Stepwise changes to an antibody Fv directed at a DUF4224 protein

The target is a DUF4224 domain-containing protein from Neisseriaceae.

Target sequence: MTNTFLTREETVQLTGRKQPKKQAETLRKNGIPFFTNAAGYPVVSRSVLEGKPQKHKPDKPRWQPAV

Starting Fv, with its heavy and light chains each numbered sequentially: VH: QVQLVQSGAEVKKPGSSVKVSCKASGGTDIINLISWVRQAPGQGLEWMGWIILTLGIVNYAQKFQGRVIITADESSNTAYMELNSLKSEDTAVYYCAKLLLEFDDDDDPGFSIKGFIWGQGTMVTVSS VL: DIVLTQTPLSLPVSLGDQASISCRSSQSLLNQFGDSFLHWYLQKPGQSPKLLIYKASNRASGVPDRFSGSGSGTDFTLKISRVEAEDLGVYFCSQFTFYLPETFGAGTKLELK

Computed backbone of the complex, before any changes:
């Protein structure tokens, strides 16, 4: 099944973390783009990881270019 | 420690296909990402794609989209790269490489990328 | 795609010389925690690439301290303080993110004069 976003279980597998705050920190530390849903959970687009064009912008990670 | 063992060298005719295997031992399963990179004789490195074995997510380089199929068998920790419709310019050494992660043992900030460890390479020769 | 430009492409040296290799990225590789996701590999003749430096300045396990990496964001340098025969080969810089194509510099061949 192809889902637009990683499931909660898949996000745990990707980040190695169960707590949403720690999941987001791991994603930011590694520059992985994600959205934050209304409950405060990070959601990662499957198409971003597959290298496909984004139809909407994710929440920006804390990773920022110098300048 | 992490070790990657690839299948043996192959000689192929134009128009045929090749499937290279890459078995990993050791390391962590958190991401478990295998990247495929090739190097033609006397040339630089060319990324082909990668797979995250635990998630089944594949990212293909645009140049190879439609010709390369990357798969995995998670139970044997083996990744596969199949290149179809071979041409003489596909003659190269094909590498798999496993993503290394740096973990912090303190109060659990997660991991960061630590580069890759590479397999021994698989020479694929395409000759008419 | 993130383009990595290495200079020089060929670096003739004598044993004992210092060597310096540059890698310039078309986009910043810096994160908000001060890490730059630029890695250096050495490929000796007939061998696969071996990790030397990760995240711009961290030596991989077993790498001698005559190798050092520096730089941040877009401009990176690999230095060898005293070249030994075992250091000869092709040096590549590389970057990896989980969502953009993995890319490599063209390589710098370190060879005897």
């Amino acid at each position: 099944m192809t889902n637009t976003f990683l499931t909660r279980e898949e996000t745990v597998q990707l980040t190695g973390r169960k707590q949403p705050k720690k999941q987001a920190e791991t994603l930011r530390k590694n520059g992985i783009p994600f959205f934050t849903n209304a409950a405060g959970y990070p959601v990662v687009s499957r198409s971003v990881l597959e290298g496909k064009p984004q139809k909407h912008k994710p929440d920006k990670p804390r990773w920022q270019p110098a300048v | 420690q992490v070790q990657l063992v690839q299948s043996g060298a192959e000689v192929k005719k134009p128009g045929s296909s090749v499937k290279v295997s890459c078995k990993a031992s050791g390391g962590t399963d958190i991401i478990n990402l295998i990247s495929w990179v090739r190097q033609a004789p006397g040339q630089g490195l060319e990324w082909m794609g990668w797979i995250i074995l635990t998630l089944g997510i594949v990212n293909y380089a645009q140049k190879f989209q439609g010709r390369v199929i990357i798969t995995a068998d998670e139970s044997s920790n083996t990744a596969y790269m199949e290149l179809n419709s071979l041409k003489s310019e596909d003659t190269a050494v094909y590498y798999c490489a496993k993503l290394l992660l740096e973990f912090d043992d303190d109060d659990d900030p997660g991991f960061s990328i630590k580069g890759f460890i590479w397999g021994q390479g698989t020479m694929v020769t395409v000759s008419s | 795609d993130i383009v990595l430009t290495q200079t020089p492409l060929s670096l003739p040296v004598s044993l004992g010389d210092q060597a310096s290799i540059s890698c310039r990225s078309s986009q910043s590789l810096l994160n908000q925690f001060g890490d730059s996701f630029l890695h250096w590999y050495l490929q000796k003749p007939g061998q696969s690439p071996k990790l030397l430096i990760y995240k711009a300045s961290n030596r991989a396990s077993g790498v001698p301290d005559r190798f050092s990496g520096s730089g941040s964001g877009t401009d990176f340098t690999l230095k060898i303080s005293r070249v030994e025969a075992e250091d000869l080969g092709v040096y590549f810089c590389s970057q990896f993110t989980f969502y953009l194509p993995e890319t490599f510099g063209a390589g710098t061949k370190l060879e005897l004069k």

All structures and binding effects described here are model predictions, and experiments might show something different.

The first step combines heavy Gly110Gln with light Tyr99Ile, and against the target this form is predicted to perform on a par with the starting design. Heavy Gly110 only grazes target Arg17 and Thr26, whereas glutamine hydrogen-bonds to target Glu25, and the backbone of heavy Pro109 gains a bond to target Arg17. Light Ile99 rests on target Pro33 and Val48, as tyrosine does. The new polar contacts may only repay the cost of displacing water. The starting design remains the incumbent.

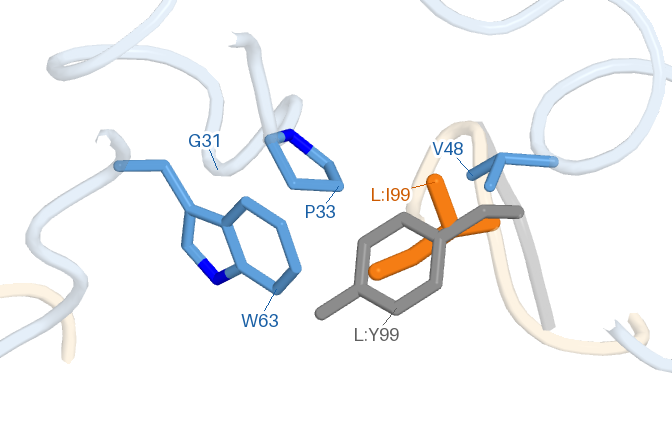
Light Tyr99Ile, with the old side chain in gray, the new one in orange, and target Gly31, Pro33, Val48 and Trp63 in blue. The close-ups each come from a single predicted structure, whose polar contacts are dashed; some don't hold up in repeat predictions, and the text doesn't count them.

With light Phe37Tyr, the modelled complex seems just as tightly bound. Phenylalanine scarcely reaches target Lys29, while tyrosine hydrogen-bonds to its backbone. Light Phe98 also comes to lie against target Asn30, and light Tyr99 against target Gly31. These additions bring no evident benefit, and the change is not kept.

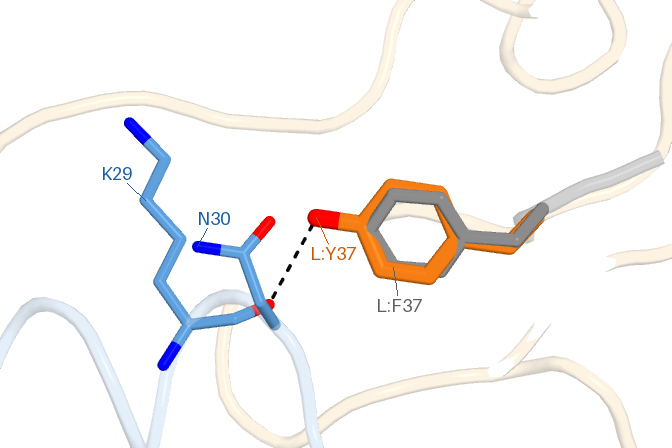
Light Phe37Tyr beside target Lys29 and Asn30.

As a result of heavy Leu55Phe, predicted affinity toward the target is lost. Both side chains at this CDR-H2 position sit against Glu10, Gln13 and Leu14 of a target helix, and the variant adds contacts from heavy Thr54 to target Gln13 and from light Gln32 to target Arg28. The contacts therefore do not explain the decline, although a broad, rigid ring may fit the helical surface less comfortably. Leucine stays.

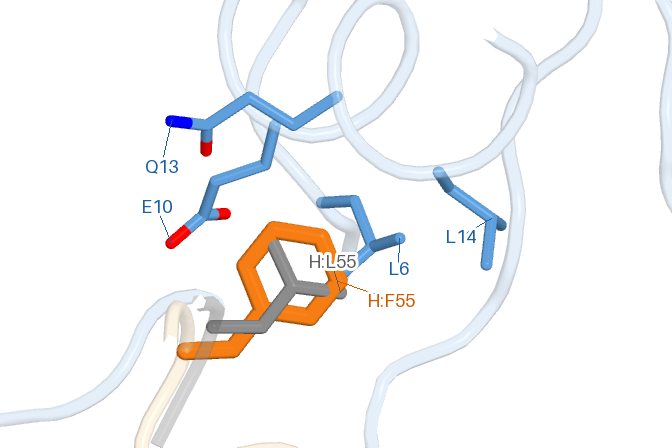
Heavy Leu55Phe with target Leu6, Glu10, Gln13 and Leu14.

The light Gln32Ser variant is expected to bind the target as well as the incumbent. Glutamine in CDR-L1 leans on target Trp63, while the shorter serine finds no lasting partner. The contact with that tryptophan thus appears to be worth little, and the incumbent is unchanged.

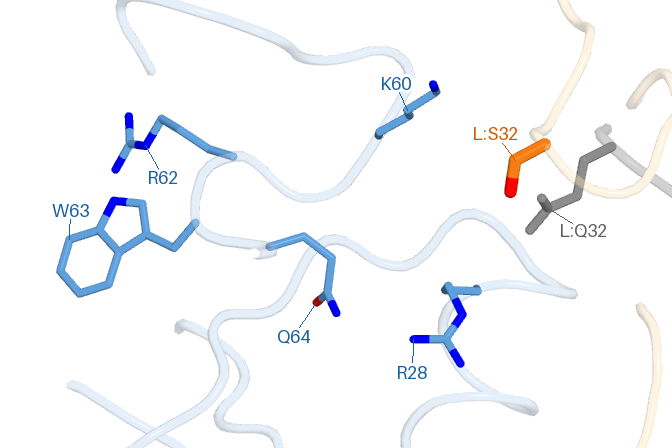
Light Gln32Ser with target Arg28, Arg62 and Trp63.

If light Tyr99Ala is introduced, binding is predicted to stay about the same. Alanine in CDR-L3 still touches target Pro33 but gives up target Val48, and the backbone of heavy Pro109 again bonds to target Arg17. Together with the earlier isoleucine, this suggests that an aromatic ring is dispensable here. With no gain, alanine is not carried forward.

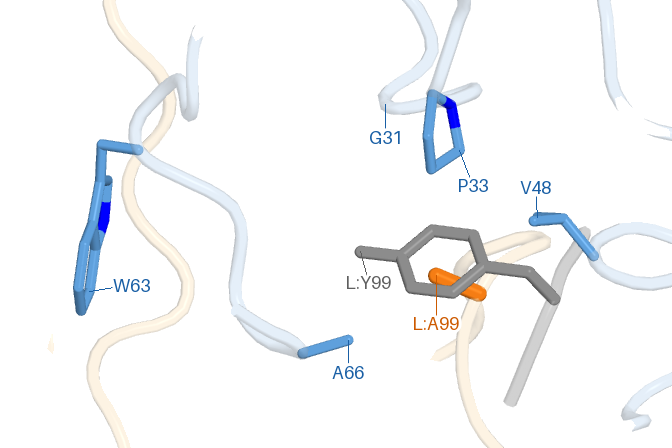
Light Tyr99Ala with target Gly31, Pro33 and Val48.

The next step pairs heavy Trp50Val with light Leu30Trp, a form computed to perform worse against the target than the incumbent. Heavy Trp50 lies against target Leu49. Valine loses that contact, and the hydrogen bond from heavy Asn59 to the backbone of the same leucine also disappears. Light Trp30 reaches target Pro65, where light Leu30 has no stable contact. A loosened hold on target Leu49 is a plausible cause, but the two changes are not tested separately, and both are dropped.

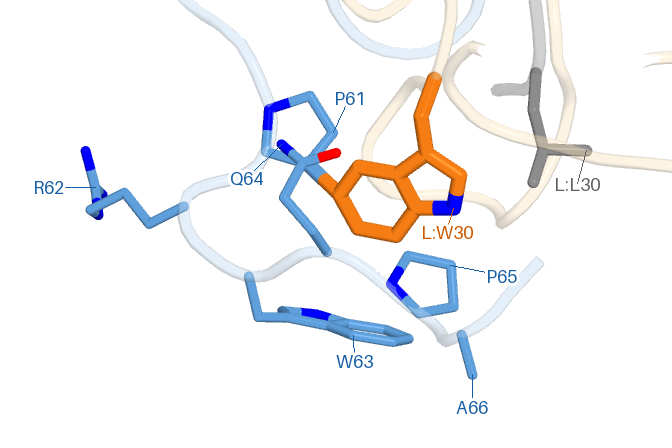
Light Leu30Trp alongside the target segment from Pro61 to Ala66.

With heavy Leu55Pro and heavy Pro109Phe, the modelled complex seems more loosely bound. Proline at heavy position 55 keeps target Glu10 but loses Gln13 and Leu14, while heavy Ile57 picks up target Leu6. In CDR-H3, heavy Phe109 settles against target Glu25 and Lys29, replacing faint contacts with target Arg17, Thr26 and Lys29. Reduced coverage of the target helix may outweigh these gains, though either change could be responsible. Neither is retained.

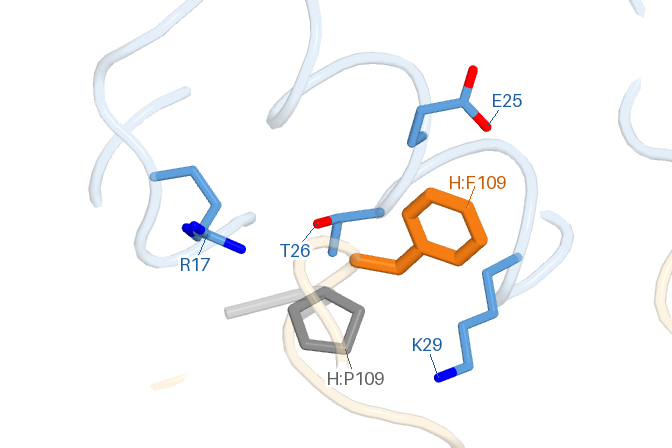
Heavy Pro109Phe among target Arg17, Glu25, Thr26 and Lys29.

As a result of heavy Asp108Glu and light Phe33Arg, computed affinity falls. Heavy Asp108 only brushes target Lys22, and the longer glutamate forms a salt bridge with target Arg17. Light Phe33 lies across target Arg28 and Lys29, whereas arginine keeps only the lysine. Elsewhere, light Phe98 meets target Asn30 and heavy Asn59 loses its bond to target Leu49. A positive charge beside two basic target residues is probably unfavorable, although this pairing cannot establish it. The incumbent stands.

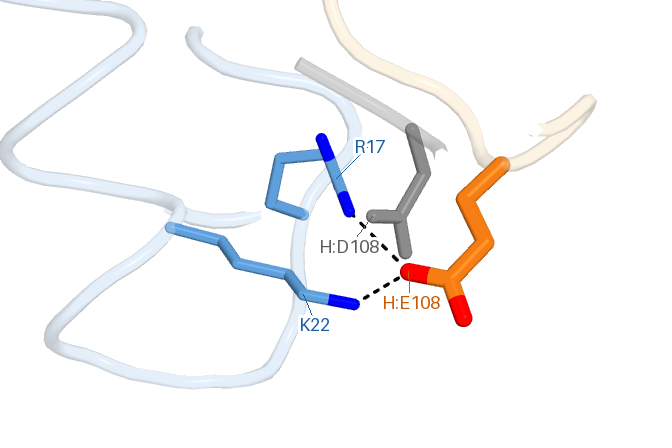
Heavy Asp108Glu with target Arg17 and Lys22.

The heavy Pro109Val variant should, by prediction, bind as well as the incumbent. In place of the glancing contacts of proline, valine makes a backbone hydrogen bond to target Thr26 and rests against target Lys29, while light Gln32 gains contact with target Arg28. Losing the rigidity of proline may offset these additions, and the change is set aside.

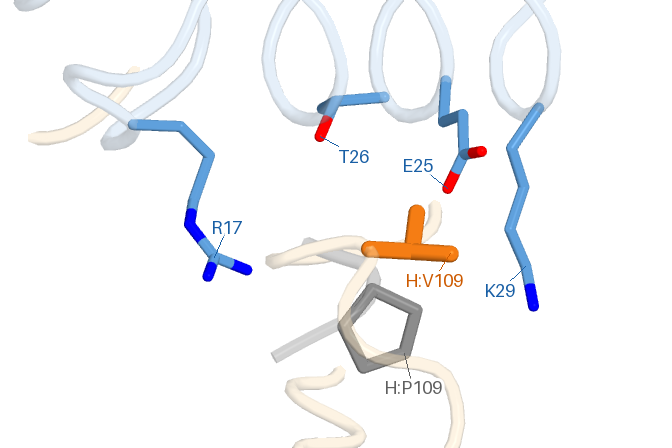
Heavy Pro109Val with target Arg17, Glu25, Thr26 and Lys29.

If heavy Leu55Phe and light Phe33Arg are introduced together, binding is predicted to weaken greatly. The original residues touch separate patches, target Glu10, Gln13 and Leu14 for the leucine and target Arg28 and Lys29 for the phenylalanine. The variant cannot be placed reliably on the target, so its contacts are unknown. Because the loss exceeds that of heavy Leu55Phe alone, the arginine appears to do additional harm, at least in this background. Both changes are discarded.

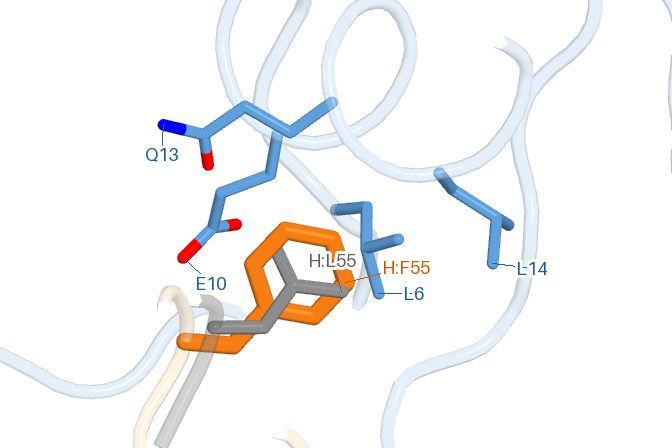
Heavy Leu55Phe, shown with target Leu6, Glu10, Gln13 and Leu14.

Against the target, the form carrying heavy Ile31Val and heavy Phe111Tyr is predicted to perform better than the incumbent. Valine in CDR-H1 preserves the contact of isoleucine with target Leu14. Tyrosine in CDR-H3, like phenylalanine, nestles against target Thr15, Thr26 and Asn30 and bonds to that asparagine through its backbone, but it adds a hydrogen bond to the backbone of target Leu14. A hydroxyl that finds a partner without disturbing the ring is the likelier source of the gain, though a contribution from valine cannot be excluded. Both changes enter the new incumbent.

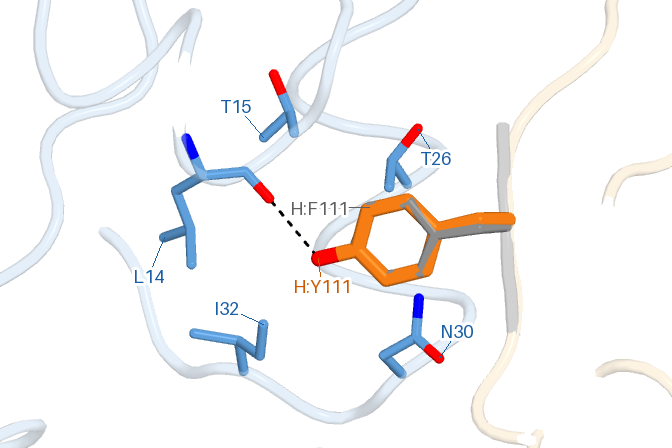
Heavy Phe111Tyr among target Leu14, Thr15, Thr26, Asn30 and Ile32.

With heavy Tyr111Asp, the complex seems far more loosely bound in the prediction. No trustworthy arrangement emerges to compare with the contacts of tyrosine at target Leu14, Thr15, Thr26 and Asn30. Aspartate is presumably too short to fill the space of the ring, and its charge would be costly to bury. Tyrosine is retained.

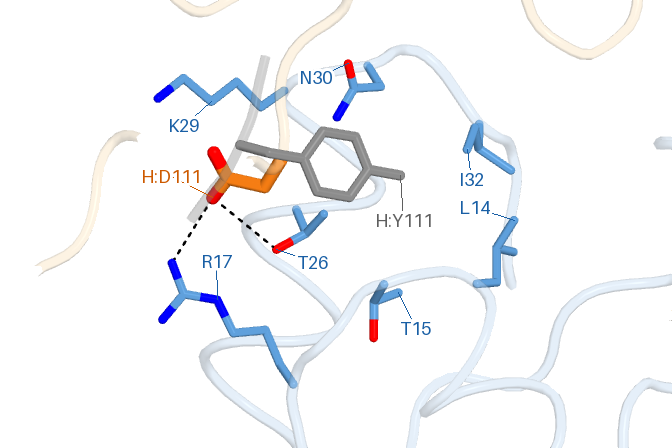
Heavy Tyr111Asp with target Leu14, Thr15, Thr26 and Asn30.

As a result of light Gln32Glu, predicted affinity toward the target is gained. In the incumbent, glutamine only skims target Arg28, whereas glutamate lies against it and forms a salt bridge. The two side chains are nearly the same size, and neutral serine makes no clear difference in the earlier step, so the benefit most likely comes from complementary charge. This change joins the two heavy-chain changes in the incumbent.

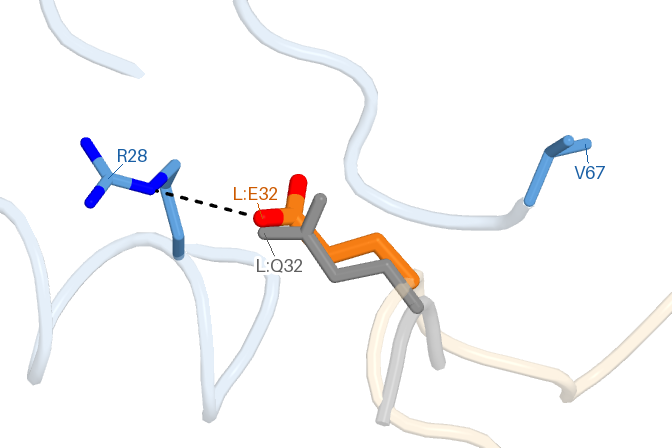
Light Gln32Glu with target Arg28 and Val67.

The variant with heavy Trp50Ile and heavy Tyr111Trp is expected to bind less tightly than the incumbent. Heavy Trp50 by now touches target Leu49 only lightly, and isoleucine makes no persistent contact. Heavy Trp111 hydrogen-bonds to the backbones of target Leu14 and Thr15, keeps target Thr26 and Asn30, and trades packing at target Thr15 for Ile32. Meanwhile, heavy Asp108 no longer rests on target Lys22, nor light Tyr99 on target Val48. The larger ring may shift the binder, or heavy Trp50 may support the surrounding loops. The step cannot distinguish these explanations, and neither change is kept.

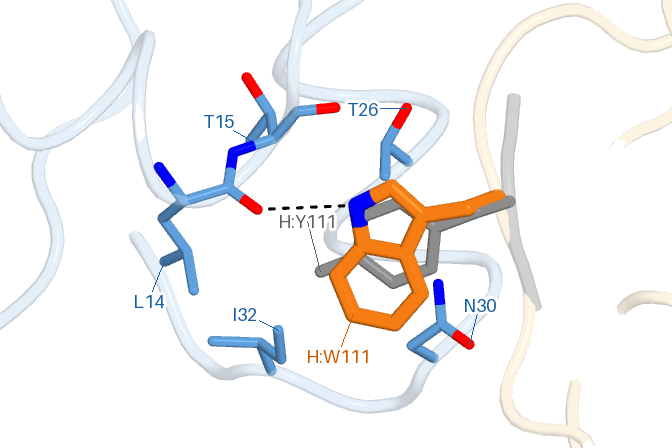
Heavy Tyr111Trp with target Leu14, Thr15, Thr26, Asn30 and Ile32.

If light Leu30Arg and light Tyr99Phe are introduced, computed binding stays about the same. Neither residue at light position 30 engages the target steadily. Light Phe99 keeps target Pro33 and Val48 and adds Gly31 and Ile32, but heavy Asp108 loses its packing and salt bridge with target Lys22, and heavy Pro109 its backbone bond to target Arg17. The gains and losses may cancel, and the incumbent holds.

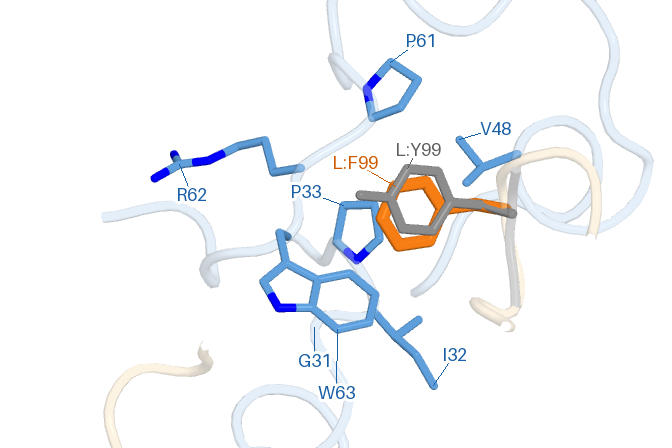
Light Tyr99Phe with target Gly31, Ile32, Pro33 and Val48.

The best design overall therefore carries heavy Ile31Val, heavy Phe111Tyr and light Gln32Glu. It is predicted to bind far better than the starting Fv, and its interface is modelled with moderate confidence.

Final sequence: VH: QVQLVQSGAEVKKPGSSVKVSCKASGGTDIVNLISWVRQAPGQGLEWMGWIILTLGIVNYAQKFQGRVIITADESSNTAYMELNSLKSEDTAVYYCAKLLLEFDDDDDPGYSIKGFIWGQGTMVTVSS VL: DIVLTQTPLSLPVSLGDQASISCRSSQSLLNEFGDSFLHWYLQKPGQSPKLLIYKASNRASGVPDRFSGSGSGTDFTLKISRVEAEDLGVYFCSQFTFYLPETFGAGTKLELK

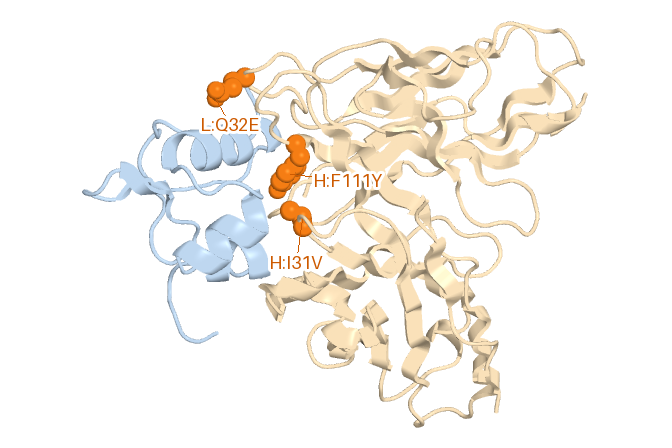
The whole final complex, with the target in pale blue, the binder in pale orange, and the side chains of heavy Val31, heavy Tyr111 and light Glu32 as orange spheres.

The predictions favor a binder with tyrosine at heavy position 111, its ring against target Thr15, Thr26 and Asn30 and its hydroxyl within reach of the backbone of target Leu14. Near the basic target residues they favor an acid at light position 32, paired with target Arg28, and phenylalanine at light position 33. The final model extends this charge pattern, with heavy Asp104 bridging to target Lys29 and heavy Asp108 to target Arg17 and Lys22. Along the target helix bearing Glu10 to Leu14, the favored design uses aliphatic side chains, leucine at heavy position 55 and valine at heavy position 31. It also retains heavy Trp50 and the bond from heavy Asn59 to target Leu49, although the evidence for both comes only from paired changes.

The predictions argue against aspartate at heavy position 111, phenylalanine at heavy position 55 and arginine at light position 33, and less certainly against heavy Trp111 and heavy Pro55. Light position 99 tolerates nonpolar side chains from alanine to phenylalanine, and extra hydrogen bonds at light position 37 or heavy positions 109 and 110 bring no clear gain. What this target appears to reward is a well-placed hydroxyl or complementary charge added where the existing shape already fits.